Substitutions in a nanobody against holo-[acyl-carrier-protein] synthase

The target was holo-[acyl-carrier-protein] synthase from Bacillota: MILGIGVDLVSVKRIRSASERTGGRLLVRLFTPAERDCCRARRAAYECYAARFAAKEAVFKALGTGFSGCCWHDVEITNGPGGGPVVALTGSAARVAARRGITGVLLSLSHEGDQAVAFAIAVGPSESQRK

The starting nanobody, numbered sequentially along its chain, was: EVQLVESGGRLVRTGGSLRLSCAASGYTVDDYTTGWFRQAPGKEREVVAAIGKGGRLIWYADSVKGRFTISRDNAKNTVYLQMNSLKPEDTAVYYCARGGNPEIRLDRPDEYDYWGQGTQVTVSS

All structures and binding outcomes described here were computed rather than measured.

The first design made R105Y/D107V in the binder's CDR3, replacing charged residues with an aromatic and an aliphatic one. The starting nanobody, as the incumbent, had no reliable placement on the target, so their original contacts were unknown. The predicted effect on binding, judged against the incumbent, was a reduction. The variant could not be placed reliably either, leaving the loss unexplained.

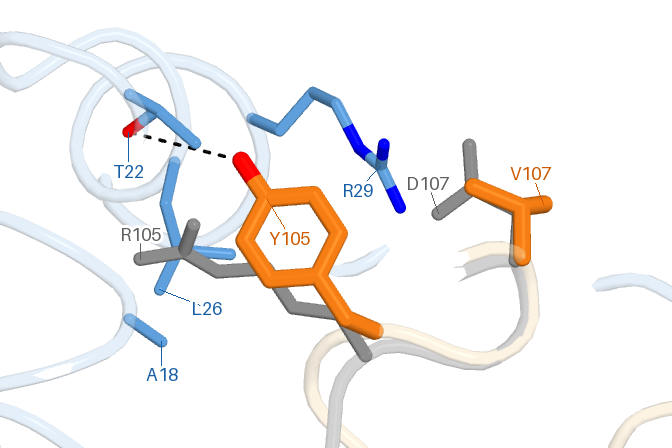
R105Y/D107V with the old binder overlaid on the new pose, showing old side chains in gray, new ones in orange, and target A18, T22, L26 and R29 in blue. Throughout, dashed lines are the polar contacts of just the one model drawn; the text follows the consensus of the predictions, so the two can differ.

G55L/R56L put leucines at neighbouring CDR2 positions whose contacts were likewise unknown. Relative to the incumbent, it made the modelled interaction weaker. The pair traded flexibility and charge for hydrophobic bulk, but no dependable pose showed which change mattered.

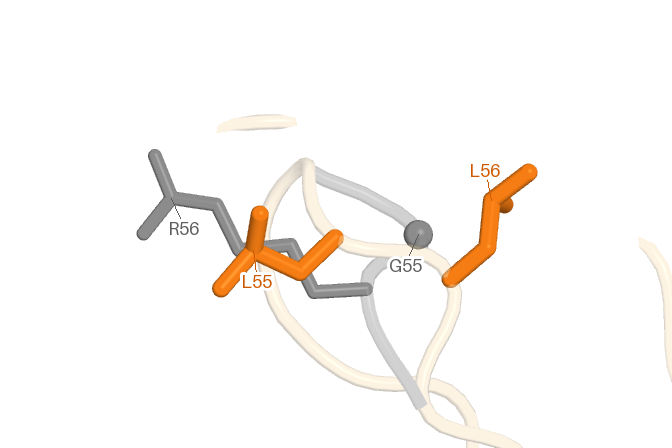
G55L/R56L in overlay, with no target residue near enough to draw.

E103Y/R105E introduced a ring and reversed a charge in CDR3, again at positions without known partners. In this variant, predicted recognition of the target was poorer than the incumbent's. Its placement remained too uncertain to suggest a reason.

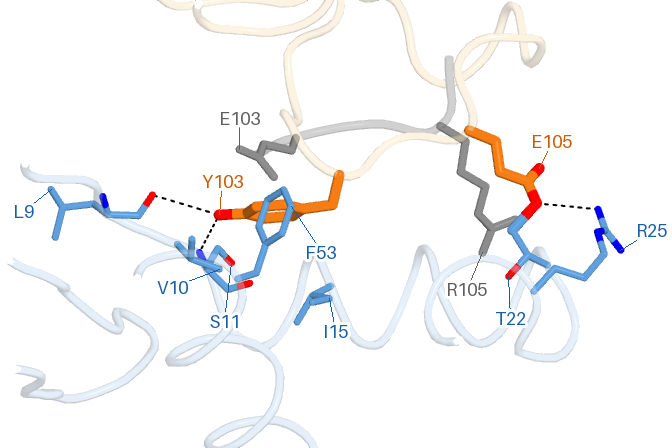
E103Y/R105E in overlay, near target residues including I15, T22, R25 and F53.

P102V/D107F exchanged a CDR3 proline and aspartate, neither with established contacts, for hydrophobic residues. The computed change in binding from the incumbent was a decrease. The added nonpolar surface brought no well-defined interface, and the starting sequence was kept.

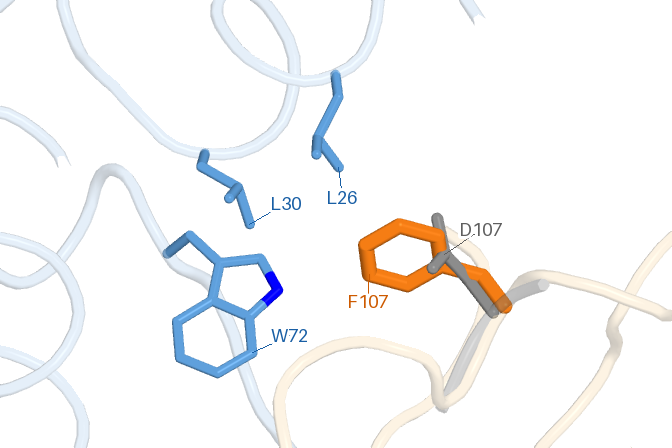
D107F in overlay, near target L26, L30 and W72.

L57F/I104P placed an aromatic ring in CDR2 and a proline in CDR3, where the old residues had no assignable contacts. Carrying this pair, the nanobody was predicted to be a far stronger binder than the incumbent, and it took over that role. In the now well-defined complex, binder F57 rested against target L89, T103, G104 and V105, while binder P104 only grazed target T103 and R130. The broad ring may have covered this strand surface better than leucine, and proline may have stiffened CDR3, but their contributions could not be separated.

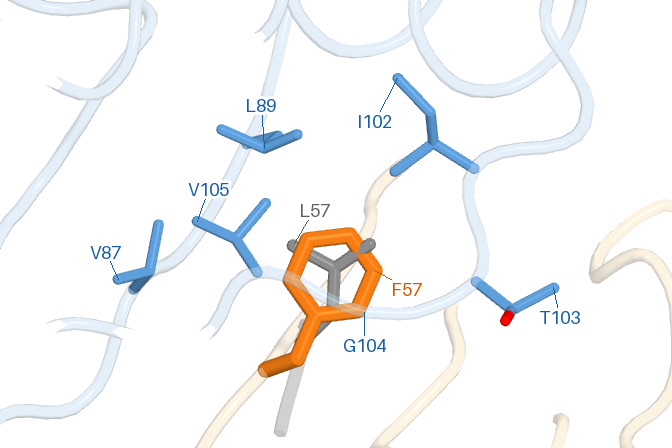
L57F among target V87, L89, I102, T103, G104 and V105.

R105E/E111H was made with L57F/I104P carried forward. Binder R105 had sat near the similarly charged target R130, while binder E111 had lain against that arginine and formed a salt bridge with it. Against the incumbent, the pair was predicted to leave a far poorer binder. No reliable pose remained. Although glutamate at 105 might have relieved repulsion, losing the salt bridge or disturbing the loop may have cost more.

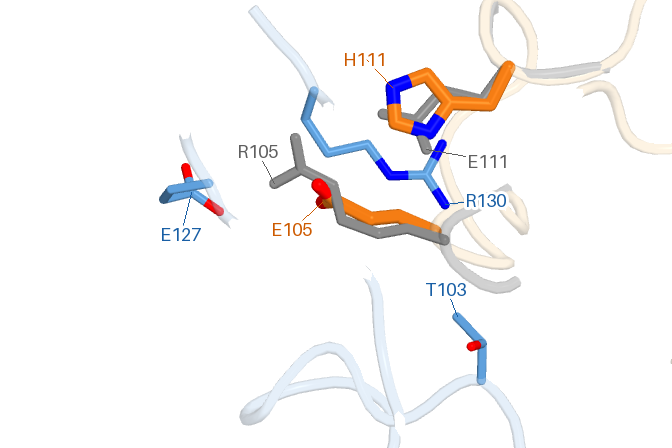
R105E/E111H overlaid on the incumbent's pose, beside target T103, E127 and R130.

F57L/P102T restored leucine where the binder's ring had covered target L89 and T103 through V105, and replaced a proline touching target Q129. The predicted effect on binding, judged against the incumbent, was a large reduction. The placement became uncertain, perhaps because leucine covered less surface or because threonine loosened CDR3.

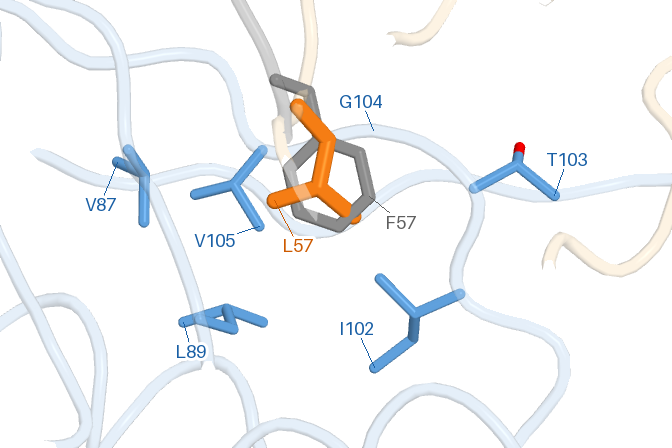
F57L among target V87, L89, I102, T103, G104 and V105.

I58T/E111D altered both loops. Binder I58 had contacted target V86 and A88, with its backbone hydrogen-bonded to those of target V87 and L89, and binder E111 had paired with target R130. Relative to the incumbent, the modelled interaction became far weaker, and new contacts could not be assigned. Threonine keeps isoleucine's branching but brings a hydroxyl to a nonpolar patch, while aspartate keeps the charge but shortens its reach. Either could have been responsible.

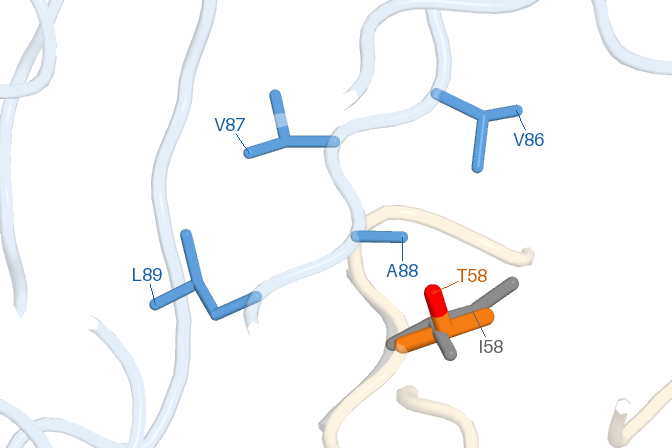
I58T overlaid on the incumbent's pose, beside target V86, V87, A88 and L89.

F57L/E103D removed the ring from the patch around target G104 and shortened binder E103, which had touched target T103 and hydrogen-bonded through its backbone to target R130. Predicted recognition of the target was far poorer than the incumbent's, with no settled pose. Leucine at 57 had now fared badly alongside different substitutions, which suggested, without isolating it, that the ring mattered.

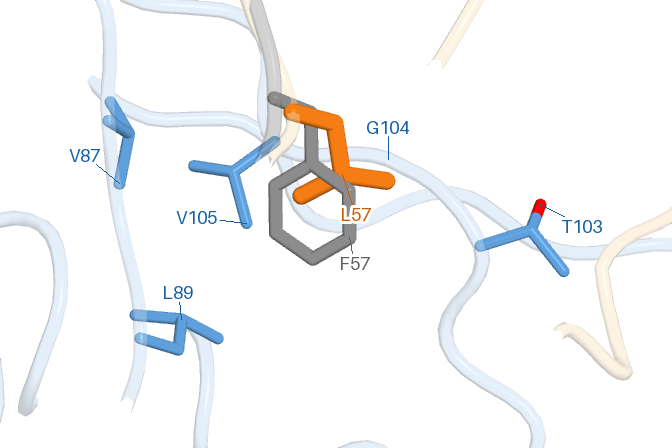
F57L overlaid on the incumbent's pose, beside target V87, L89 and T103 through V105.

R56V/F57S put smaller residues in CDR2. Binder R56 had leaned on target G84, hydrogen-bonded to its backbone, and paired main chain to main chain with target V87, while F57 had covered its strand patch. Computed binding fell far below the incumbent's. The variant had no trustworthy placement, plausibly because valine's side chain cannot donate a hydrogen bond and serine offers little packing surface.

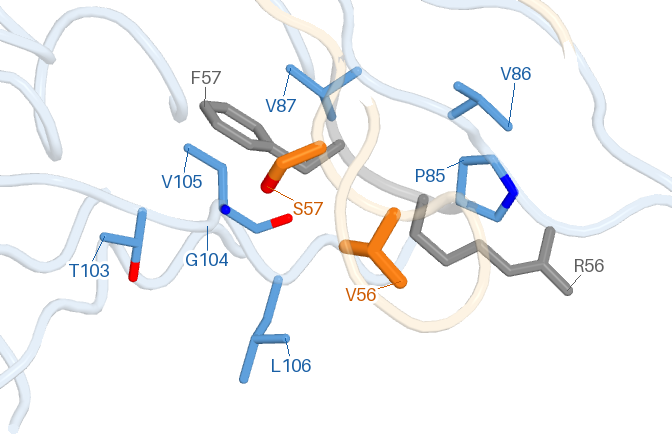
R56V/F57S in overlay, near target residues including P85, V87, G104 and V105.

R56F/P104G replaced the binder arginine bonded to target G84 and the proline that had brushed target T103 and R130. Carrying these, the nanobody was expected to bind far more weakly than the incumbent. Its contacts were unresolved. Phenylalanine offers bulk without arginine's hydrogen-bond donors, and glycine frees a backbone that proline restrains, so both changes could have contributed.

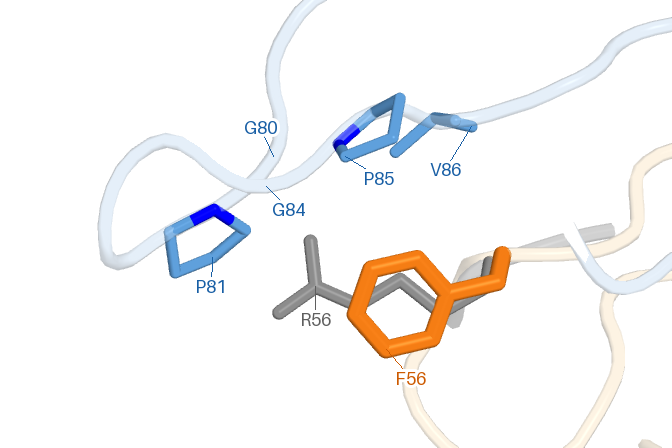
R56F overlaid on the incumbent's pose, beside target G80, P81, G84, P85 and V86.

R56S/F57H changed the binder residues that had met target G84 and the L89 patch. Against the incumbent, it was predicted to leave a much poorer binder, with no clear pose. Serine may have been too short to reach the target backbone, and histidine, though aromatic, is smaller and more polar than phenylalanine.

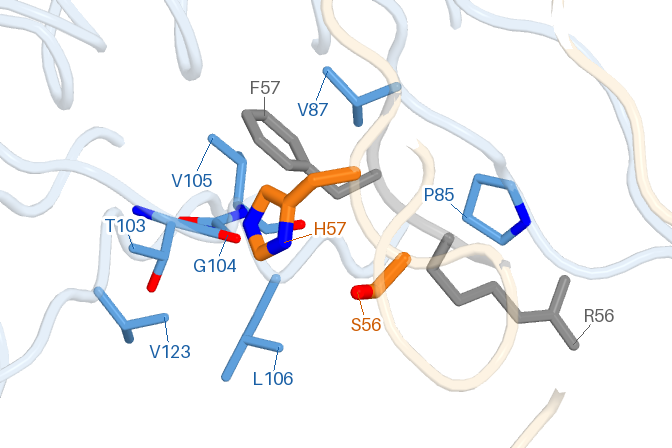
R56S/F57H in overlay, near target residues including P85, V87, G104 and V105.

G55L/R105G added a side chain where binder G55 had skimmed target V86 and removed the positive charge near target R130. The predicted effect, judged against the incumbent, was a large reduction in binding, and the pose became unreliable. The old contacts explained little, though leucine might have strained the CDR2 turn or glycine made CDR3 too mobile.

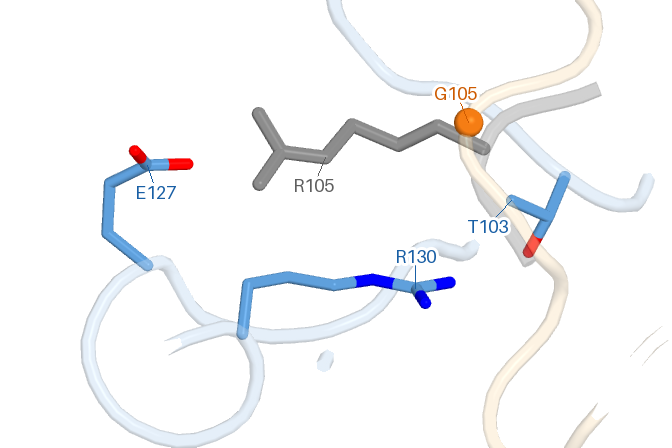
R105G overlaid on the incumbent's pose, beside target T103, E127 and R130.

F57Y/P102T added a hydroxyl to the binder ring lying on target L89 and T103 through V105, and again replaced the proline beside target Q129. Relative to the incumbent, the computed interaction was far weaker. No dependable contacts emerged. The patch may have had no room for a hydroxyl, but P102T had also accompanied an earlier large loss and could have been the cause.

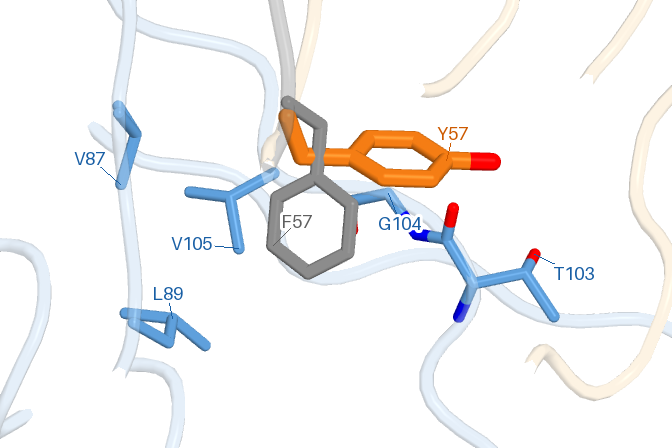
F57Y overlaid on the incumbent's pose, beside target V87, L89 and T103 through V105.

F57E/W59I removed aromatic side chains from CDR2. Binder F57 had lain on the target's strands, while W59 had rested on the helical target residues A94 and A98 and hydrogen-bonded to the A94 backbone. Predicted recognition was far poorer than the incumbent's, and the placement was uncertain. Burying glutamate on a largely nonpolar surface was probably costly, and isoleucine lacks both tryptophan's breadth and its ring NH.

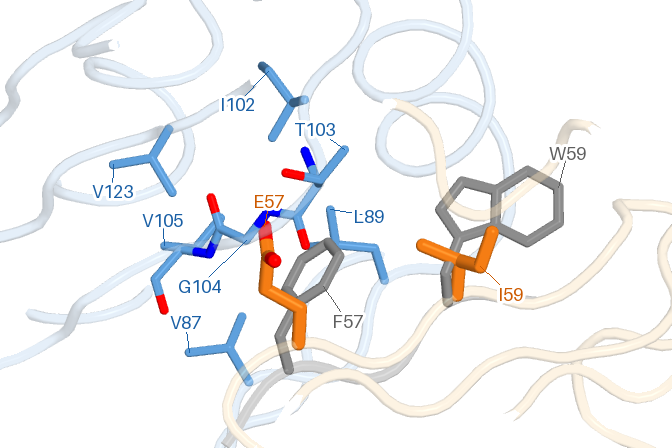
F57E/W59I in overlay, near target residues including V87, L89, I102 and V105.

R56M/I58W replaced the binder's hydrogen-bond donor to target G84 and enlarged the residue lying on target V86 and A88. The computed change from the incumbent was a large decrease in binding, without a reliable pose. Methionine's side chain cannot supply that bond, and tryptophan may have been too bulky to let the backbones pair.

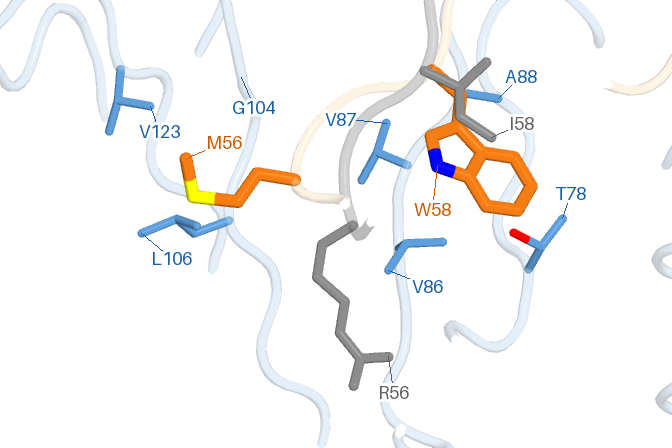
R56M/I58W near target residues including T78, V86, V87 and A88.

P102K/D113A replaced the binder proline touching target Q129 and a CDR3 aspartate with no lasting target contact. Carrying this pair, the nanobody was predicted to bind more strongly than the incumbent, and it replaced it. Binder K102 still touched target Q129, and A113 found no steady partner. Binder E103 lost its backbone hydrogen bond to target R130, and binder E111 lost its packing and salt bridge with the same residue. These changes did not explain the gain, which may have reflected a shift in CDR3 shape or charge caused by either substitution.

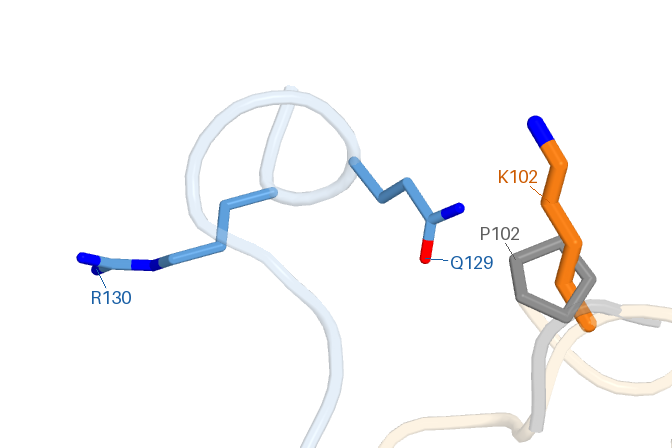
P102K beside target Q129 and R130.

The best design overall carried L57F/P102K/I104P/D113A and was predicted to bind far better than the start, through a well-defined interface: EVQLVESGGRLVRTGGSLRLSCAASGYTVDDYTTGWFRQAPGKEREVVAAIGKGGRFIWYADSVKGRFTISRDNAKNTVYLQMNSLKPEDTAVYYCARGGNKEPRLDRPDEYAYWGQGTQVTVSS

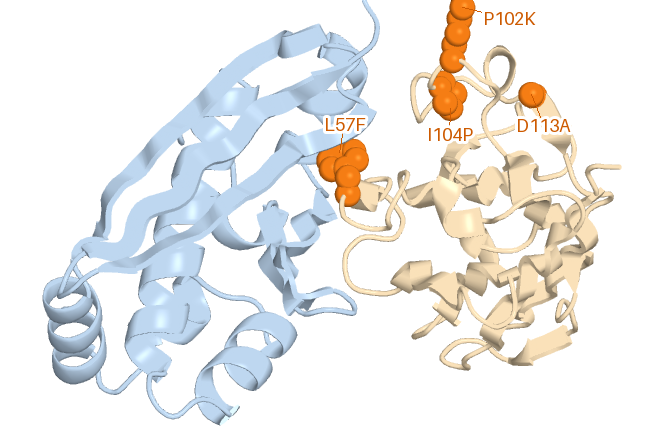
The final complex, with the target in pale blue, the binder in pale orange and the side chains of L57F/P102K/I104P/D113A as orange spheres.

The predictions favored a binder that ran CDR2 and the adjoining framework along a target strand, pairing the backbones of binder R56, I58 and Y60 with target V87 and L89. The preferred side chains were a long hydrogen-bond donor at 56 to reach target G84, phenylalanine at 57 for target L89 and T103 through V105, a branched hydrophobic residue at 58 for target V86 and A88, and tryptophan at 59 for target A94 and A98. In the framework, which was never varied, binder D62 and K65 formed salt bridges with target R95 and D74 respectively, and Y60 and K65 touched target T90.

In CDR3, the favored arrangement kept proline at 104, set binder K102 against target Q129 and binder E103 and L106 against target T103, and let binder R105 hydrogen-bond to the backbone of target R130. The salt bridge from binder E111 was dispensable in that setting.

Because substitutions always came in pairs, preferences at single positions remained inferences. With that limit, the predictions favored keeping glycine at 55 and arginine at 105, and avoiding short or nonpolar residues at 56, smaller or more polar ones at 57, and polar or oversized ones at 58.